# Designing a minibinder for ATP synthase subunit delta

The target is ATP synthase subunit delta from the Terrabacteria group, possibly just one domain of it: MASAAKRYAQAVVELATERGTLDDWQRDLNVLAEFMARQDMAPLFQSPNVPEAQKEQMLDTALADAQPEARNLAKMLIARERLAIVPRLVTEFTKARMAVQGIVVADVTTAEPLSARGEIEMRARLQEMFGKQVELHMHTDPDIIGGLIVRVGDQLIDGSVVNQLRVLRNRLATGAITP

The starting design is a 72-residue minibinder: MTEEERQREIRRKLRRLIRLFERLERAGPKGGKKEIPELTPLQIDLADRGEPDVIKQVIKTATAISEFLKQD

Backbone model:
Amino acid sequence: MASAAKRYAQAVVELATERGTLDDWQRDLNVLAEFMARQDMAPLFQSPNVPEAQKEQMLDTALADAQPEARNLAKMLIARERLAIVPRLVTEFTKARMAVQGIVVADVTTAEPLSARGEIEMRARLQEMFGKQVELHMHTDPDIIGGLIVRVGDQLIDGSVVNQLRVLRNRLATGAITP
Amino acid sequence: MTEEERQREIRRKLRRLIRLFERLERAGPKGGKKEIPELTPLQIDLADRGEPDVIKQVIKTATAISEFLKQD
Repeated sequence: MASAAKRYAQAVVELATERGTLDDWQRDLNVLAEFMARQDMAPLFQSPNVPEAQKEQMLDTALADAQPEARNLAKMLIARERLAIVPRLVTEFTKARMAVQGIVVADVTTAEPLSARGEIEMRARLQEMFGKQVELHMHTDPDIIGGLIVRVGDQLIDGSVVNQLRVLRNRLATGAITP
Repeated sequence: MTEEERQREIRRKLRRLIRLFERLERAGPKGGKKEIPELTPLQIDLADRGEPDVIKQVIKTATAISEFLKQD
């Protein structure tokens, strides 16, 4: 059986797609998850001694600016004592939203952290290369050989020493960061 | 209960949810308030057991009911 988090995430993605509200739903789900994770709030949501109505009231305040459908989702999760699925729900929703919107995740490993300007340039180059919006996930590994490794979906853009010399020459000419 | 029987039961309950909402709409926000106690257990059961398409419909219906009642 599919997990509850996956079933709810798929339902929300389908609903948000129908309404053109994928970004609004991402915002609302993030608000819900962040509020529940606050150090002063998390014990209350986890406590069996806190009445359901009180949990609803706390979420009504936090979600005051959220879409009505998002507020009602939160109430449904409270009524079934399923608030624990919210972190997984947000992760699954985010993954599915990116797939629908054609956003690709690029995992980039460099020997040293890129500057903010370097990240902007890397994002732009990858977006040009793939013709899609790119969300960068940056990693630092001082031990890599050949400067940088880029993984996009199933594709590995290898910075092997041989191919890297061609790419590195271009980056040195522009002042881009080298590993 | 077979998976086919379970799916038929879920679909029956979804149709009942939709019909209860339709009665609420016909009666108006104040005239339909007696339908509300029956709606909540049904919505919870469907959300707990439904596949994504059923859960989506429950969210839509719950929201439509909430917004309809605010017009009062």

The site is mostly helical. The target offers nonpolar side chains at Ala11, Leu15 and Met76, positive charges at Arg7, Arg80 and Arg82, and negative ones at Glu14 and Glu18. The binder meets it with helices 2 and 3 and the loop between them.

Every structure and binding effect here is a prediction, and none is measured. Each design is made from, and compared with, the best so far, called the working design.

## Helix 2, the loop and helix 3

If D48R and V58I were adopted, would they be worth keeping? No, predicted binding declines sharply, and the binder has no reliable placement. In helix 2, binder Asp48 forms salt bridges with target Arg80 and Arg82, so an arginine there probably meets repulsion. Isoleucine also adds bulk where Val58 of helix 3 rests on target Met76. Either replacement could contribute.

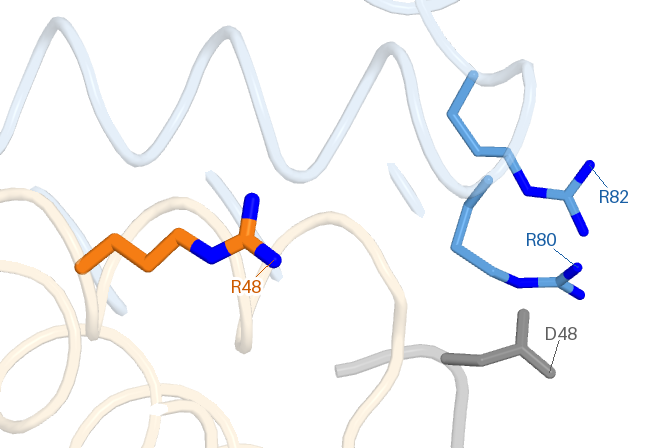
D48R overlaid on the earlier pose beside target Arg80 and Arg82, with the old side chain gray, the new one orange and target residues blue. These views use one predicted model apiece and draw its polar contacts as dashes; a bond that most other predictions lack is treated as absent in the text.

Is there any binding penalty from G50Y with E67N? Yes, a large predicted one, and the pose becomes uncertain. The binder's loop residue Gly50 makes a backbone hydrogen bond to target Arg7, while Glu67 in helix 3 lies against target Pro68. Glycine allows backbone turns that tyrosine resists, which may matter here, though the two effects cannot be separated.

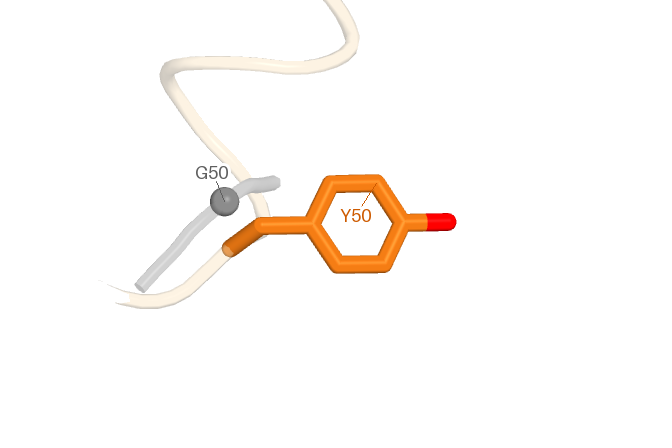
G50Y, with no target residue near enough to be drawn.

Do P52H and K60Q reduce the binder's affinity? Yes, predicted affinity falls steeply, with no dependable docking. Binder Pro52, early in helix 3, fits against target Arg7, Gln10 and Ala11, where histidine may be too bulky. Binder Lys60 touches target Leu15 and pairs with Glu18, though it also sits near the like charge of Arg19. Glutamine would remove that repulsion but sacrifice the salt bridge.

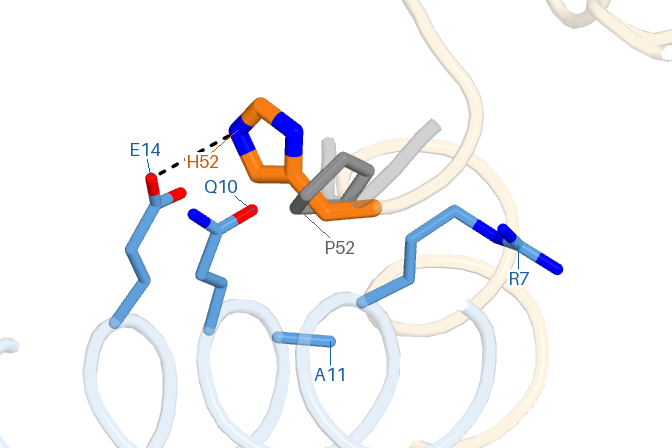
P52H beside target Arg7, Gln10, Ala11 and Glu14.

## Helix 3 along the target's Arg7 to Glu18 stretch

Would K56W be worth adopting? No, modelled binding is much poorer, and no convincing pose emerges. Binder Lys56 lays its chain along target Ala11 and Leu15 and forms salt bridges with Glu14 and Glu18. Tryptophan offers nonpolar surface, but it probably lacks both the slender shape and the charge that suit this spot.

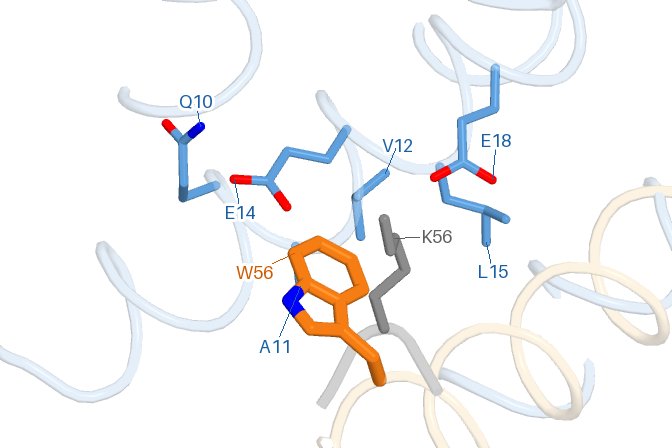
K56W overlaid on the earlier pose among target Gln10, Ala11, Val12, Glu14, Leu15 and Glu18.

Does I55E carry a binding penalty? Yes, a heavy one is predicted, and the binder cannot be placed with confidence. Binder Ile55 nestles against target Arg7, Tyr8 and Ala11. A nearby arginine might seem to invite glutamate, but the result suggests that this position needs nonpolar packing, and that stripping water from a charge here costs too much.

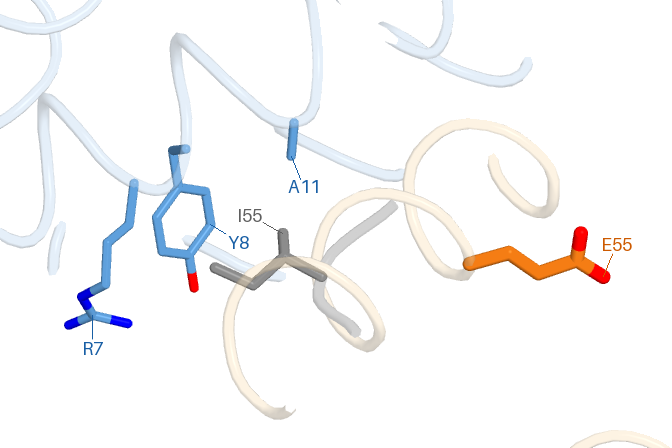
I55E overlaid on the earlier pose beside target Arg7, Tyr8 and Ala11.

Does pairing R49M with K56R lower affinity? Yes, computed affinity drops greatly, leaving the binding mode unresolved. Binder Arg49 in helix 2 only grazes target Arg7, whereas Lys56 is closely engaged with the stretch from Ala11 to Glu18. Arginine preserves the charge at 56, but its broad, flat tip may fit less well. The methionine could also be responsible.

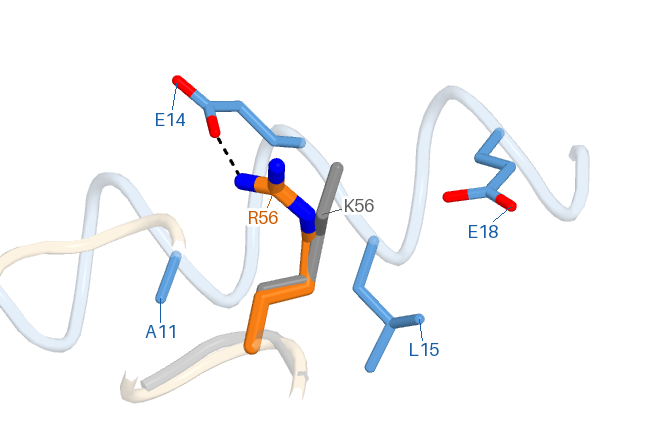
K56R beside target Ala11, Glu14, Leu15 and Glu18.

## The flanks of the interface and helix 1

If D48Y and A62L were adopted, would binding benefit? No, it is predicted to decline severely, without a trustworthy pose. Tyrosine removes the charge that binder Asp48 offers target Arg80 and Arg82, and leucine enlarges Ala62 of helix 3, which just brushes target Asn72. Losing the salt bridges is a plausible cause, consistent with the D48R design, but neither design isolates position 48.

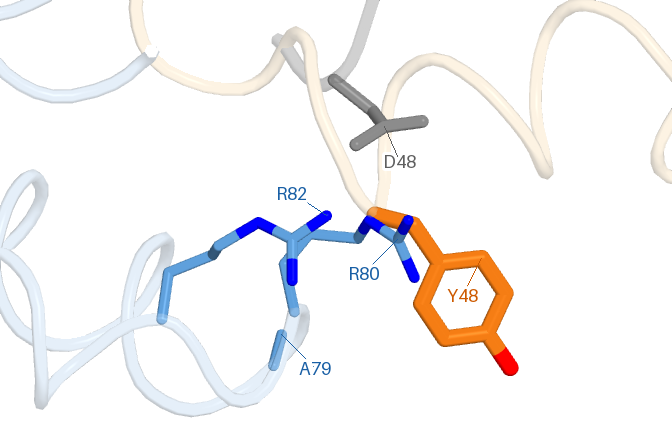
D48Y overlaid on the earlier pose beside target Ala79, Arg80 and Arg82.

Any binding penalty from L20E? None; the prediction is a clear bonus. Binder position 20 lies in helix 1 and makes no lasting contact with the target as either leucine or glutamate, so contacts do not explain the gain. An acid might stabilize this arginine-rich helix or improve the binder's overall charge. L20E is carried forward in the working design.

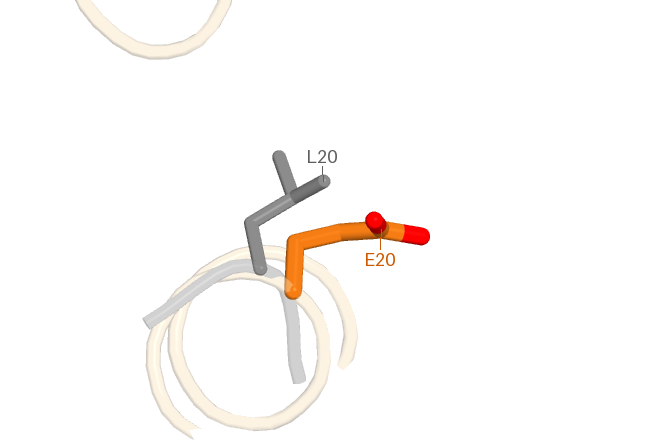
L20E, with no target residue within drawing distance.

Do A47L and P52F weaken affinity? Yes, the modelled loss is large, and the docking becomes unreliable. Binder Ala47 in helix 2 makes a backbone hydrogen bond to target Tyr8, and Pro52 sits against target Arg7, Gln10 and Ala11. Both replacements add bulk where the chains approach closely, so either may push them apart.

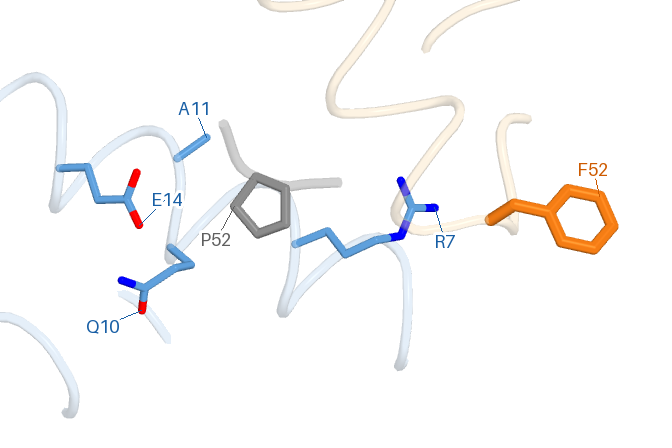
P52F overlaid on the earlier pose beside target Arg7, Gln10, Ala11 and Glu14.

Would P52K with K70L be worth keeping? No, predicted binding deteriorates badly, with no well-defined pose. Binder Lys70, near the end of helix 3, has no regular contact with the target, which makes position 52 the likelier cause, though unproven. Lysine there gives up proline's compact ring and brings positive charge toward target Arg7.

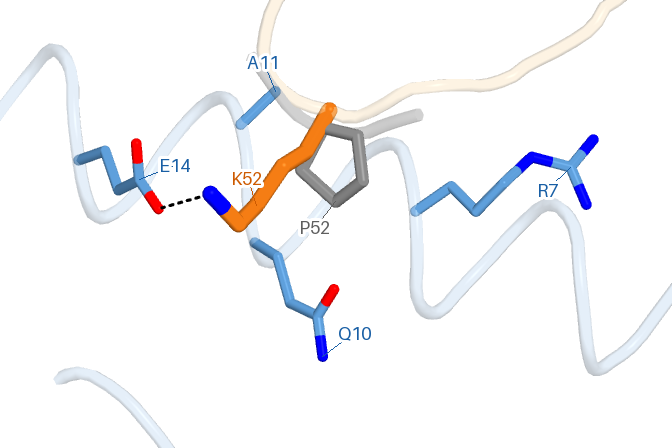
P52K beside target Arg7, Gln10, Ala11 and Glu14.

## The rim and the surface around target Asn72

Is there a binding penalty from A62L alone? Yes, a clear predicted penalty. Where binder Ala62 only skims target Asn72, leucine presses against both Asn72 and Met76. More contact does not ensure a better design: the larger side chain may sit awkwardly against the polar asparagine in this setting. The working design keeps alanine.

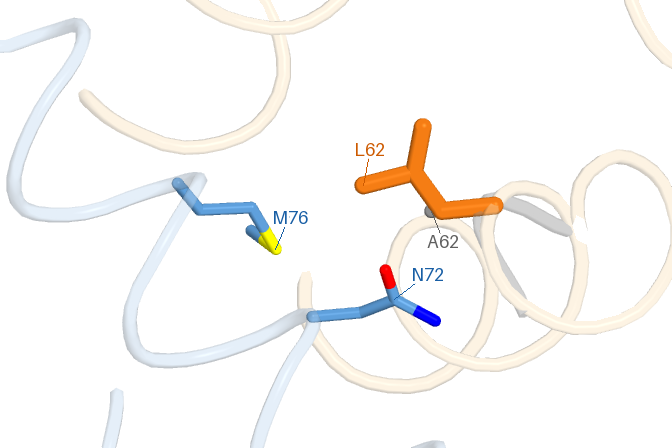
A62L beside target Asn72 and Met76.

Does Q43L reduce affinity? Yes, predicted affinity decreases greatly. Neither glutamine nor leucine at this position in the binder's helix 2 holds a contact with the target, so the contacts offer no explanation. An indirect effect on the helix, which carries the neighboring interface residue Ile44, is one possibility.

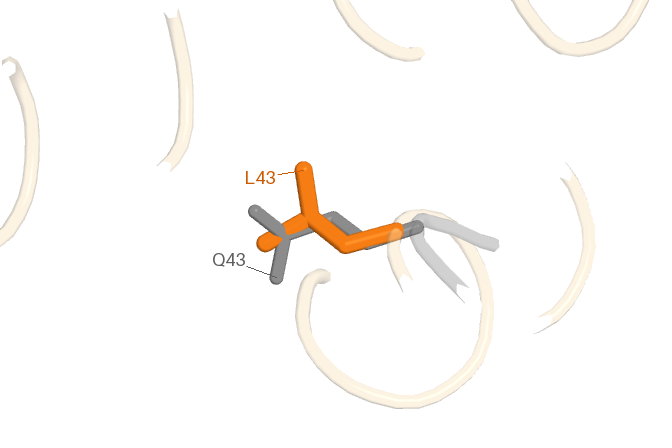
Q43L, with no target residue close enough to appear.

If K56R and I59V were adopted, would they be worth keeping? No, computed binding is far weaker, and the pose is in doubt. In the working design, binder Lys56 lies along target Ala11, Glu14 and Leu15 and pairs with Glu18, while Ile59 spans target Leu15, Glu69 and Met76. The shorter valine may leave a gap. Both designs containing K56R fare poorly, but each carries another replacement.

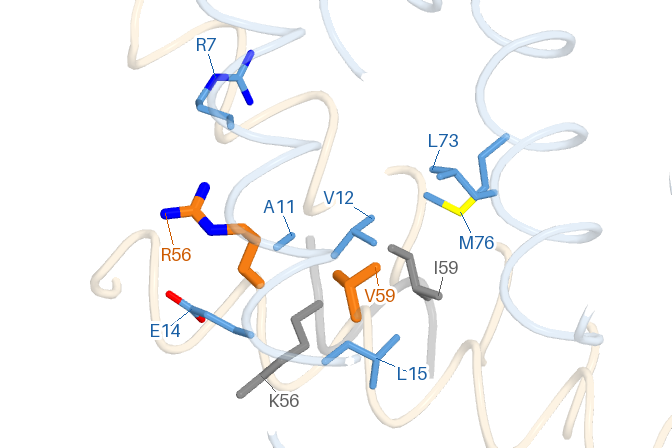
K56R and I59V overlaid on the earlier pose among target Arg7, Ala11, Val12, Glu14, Leu15, Leu73 and Met76.

Any binding penalty from D53R? Yes, a large one in the prediction. Binder Asp53 in helix 3 has only a glancing contact with target Glu14, and arginine does no more, despite its complementary charge. Elsewhere, binder Lys56 gains a salt bridge with target Glu14, and binder Glu67 settles against target Pro68. These contacts do not account for the decline; the loss of an acid that stabilizes the start of the helix might.

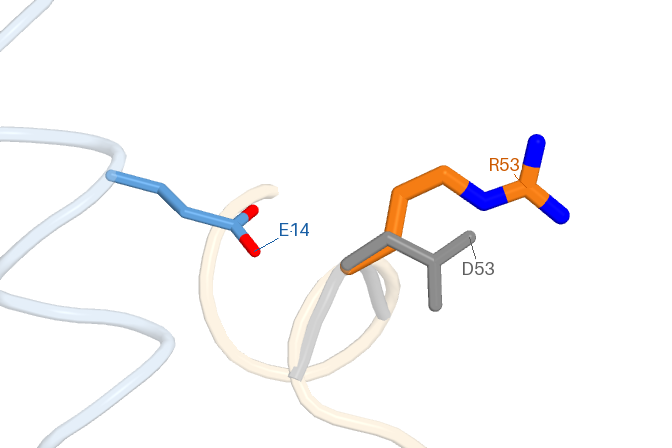
D53R beside target Glu14.

Do K13E and A62L together reduce affinity? No, predicted affinity rises greatly. Binder position 13, in helix 1, has no persistent target contact before or after. Leu62 now rests on target Met76, without the Asn72 contact it makes as a lone replacement. Helix 2 adjusts too: Ile44 reaches target Met76, Asp45 forms a salt bridge with target Arg80, and Asp48 hydrogen bonds to target Tyr8, while Ala47 loses its backbone bond to that tyrosine.

Since A62L alone is unfavorable in the same background, K13E makes the difference, presumably indirectly. K13E is not tried alone, so whether leucine helps in its presence is unknown. Both replacements enter the working design.

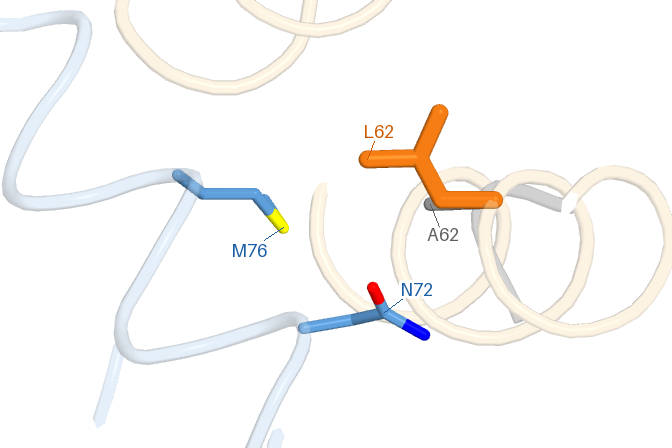
A62L, from the design that also carries K13E, beside target Asn72 and Met76.

## The target's arginines and its nonpolar patch

Would D45E with R49N be worth adopting? No, modelled binding falls a long way, and no credible pose remains. Binder Asp45 pairs with target Arg80, while Arg49 lightly touches target Met1 and Arg7. Glutamate keeps the charge but may overreach, and asparagine is less suited to a helix than arginine. Either could disturb helix 2.

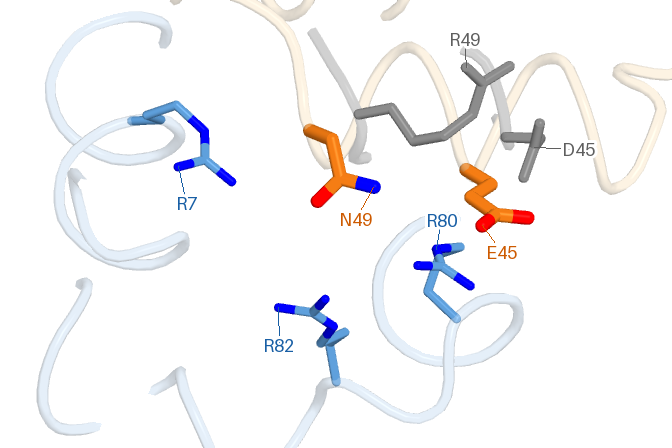
D45E and R49N beside target Arg7, Arg80 and Arg82.

Does P52Y bring a binding penalty? Yes, a severe predicted one, with the binder's placement uncertain. This replacement isolates binder position 52, where proline fits against target Arg7, Gln10 and Ala11. Together with the histidine, phenylalanine and lysine designs, it suggests that larger side chains lack room, or that proline's rigidity helps set the start of helix 3.

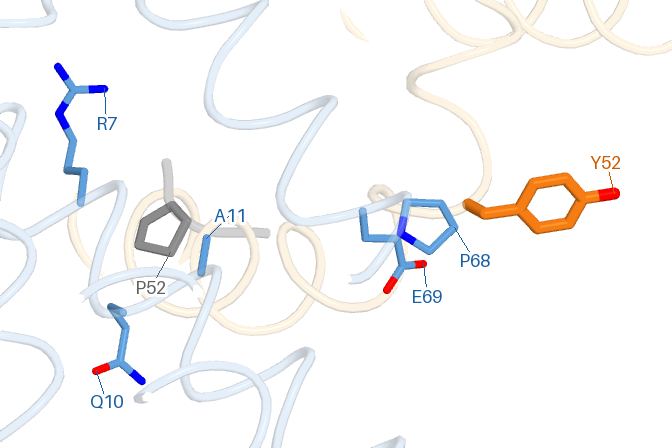
P52Y overlaid on the earlier pose, with target Arg7, Gln10, Ala11, Pro68 and Glu69.

Does I59H lower affinity? Yes, expected affinity drops sharply, and the complex has no reliable arrangement. Binder Ile59 packs between target Leu15, Glu69 and Met76. Histidine's flat, polar ring probably fills this largely nonpolar space poorly. With the I59V design, this hints that both size and nonpolar character matter.

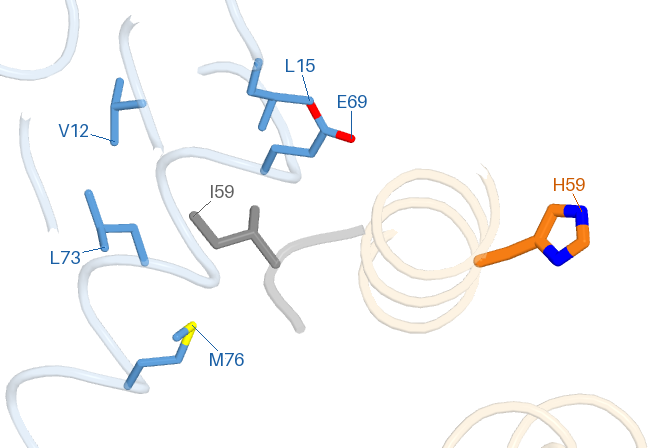
I59H overlaid on the earlier pose among target Val12, Leu15, Glu69, Leu73 and Met76.

## The whole complex

The best design overall carries K13E, L20E and A62L: MTEEERQREIRRELRRLIREFERLERAGPKGGKKEIPELTPLQIDLADRGEPDVIKQVIKTLTAISEFLKQD

It is predicted to bind far better than the starting design, and its interface is modelled with confidence.

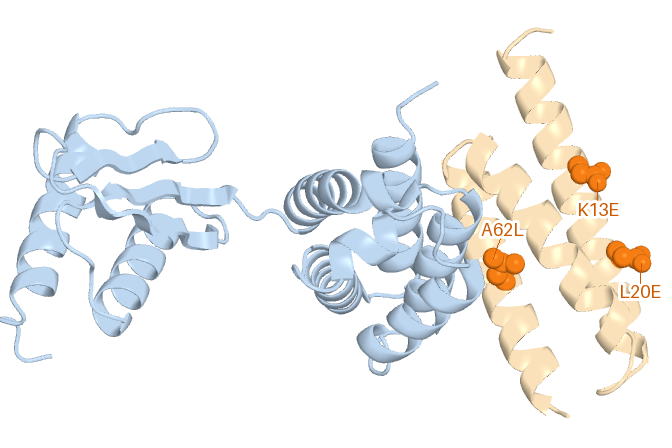
The final complex, with the target pale blue, the binder pale orange and side chains that differ from the start shown as orange spheres.

## What this target wants from a binder

The predictions favor a nonpolar face on helix 3: compact Pro52 and branched Ile55 against target Arg7 and Ala11, and Ile59 between target Leu15 and Met76. Binder Ile44, Val58 and Leu62 also cover Met76, although leucine at 62 is favored only in the design with Glu13.

Around this face, the favored design matches charges. Binder Asp45 and Asp48 meet target Arg80, with Asp48 also reaching Arg82, and binder Lys56 and Lys60 meet target Glu18. Binder Gly50 and Thr63 hydrogen bond to target Arg7 and Asn72, respectively. Of these positions, only 56 is tested alone.

Away from the interface, the predictions favor glutamate at binder positions 20 and 13, the latter seen only with Leu62. They argue against aromatic bulk at 52 or 56, an acid at 55 and histidine at 59. They also disfavor leucine at 43 and arginine at 53, so a position with little or no target contact is not necessarily free to change.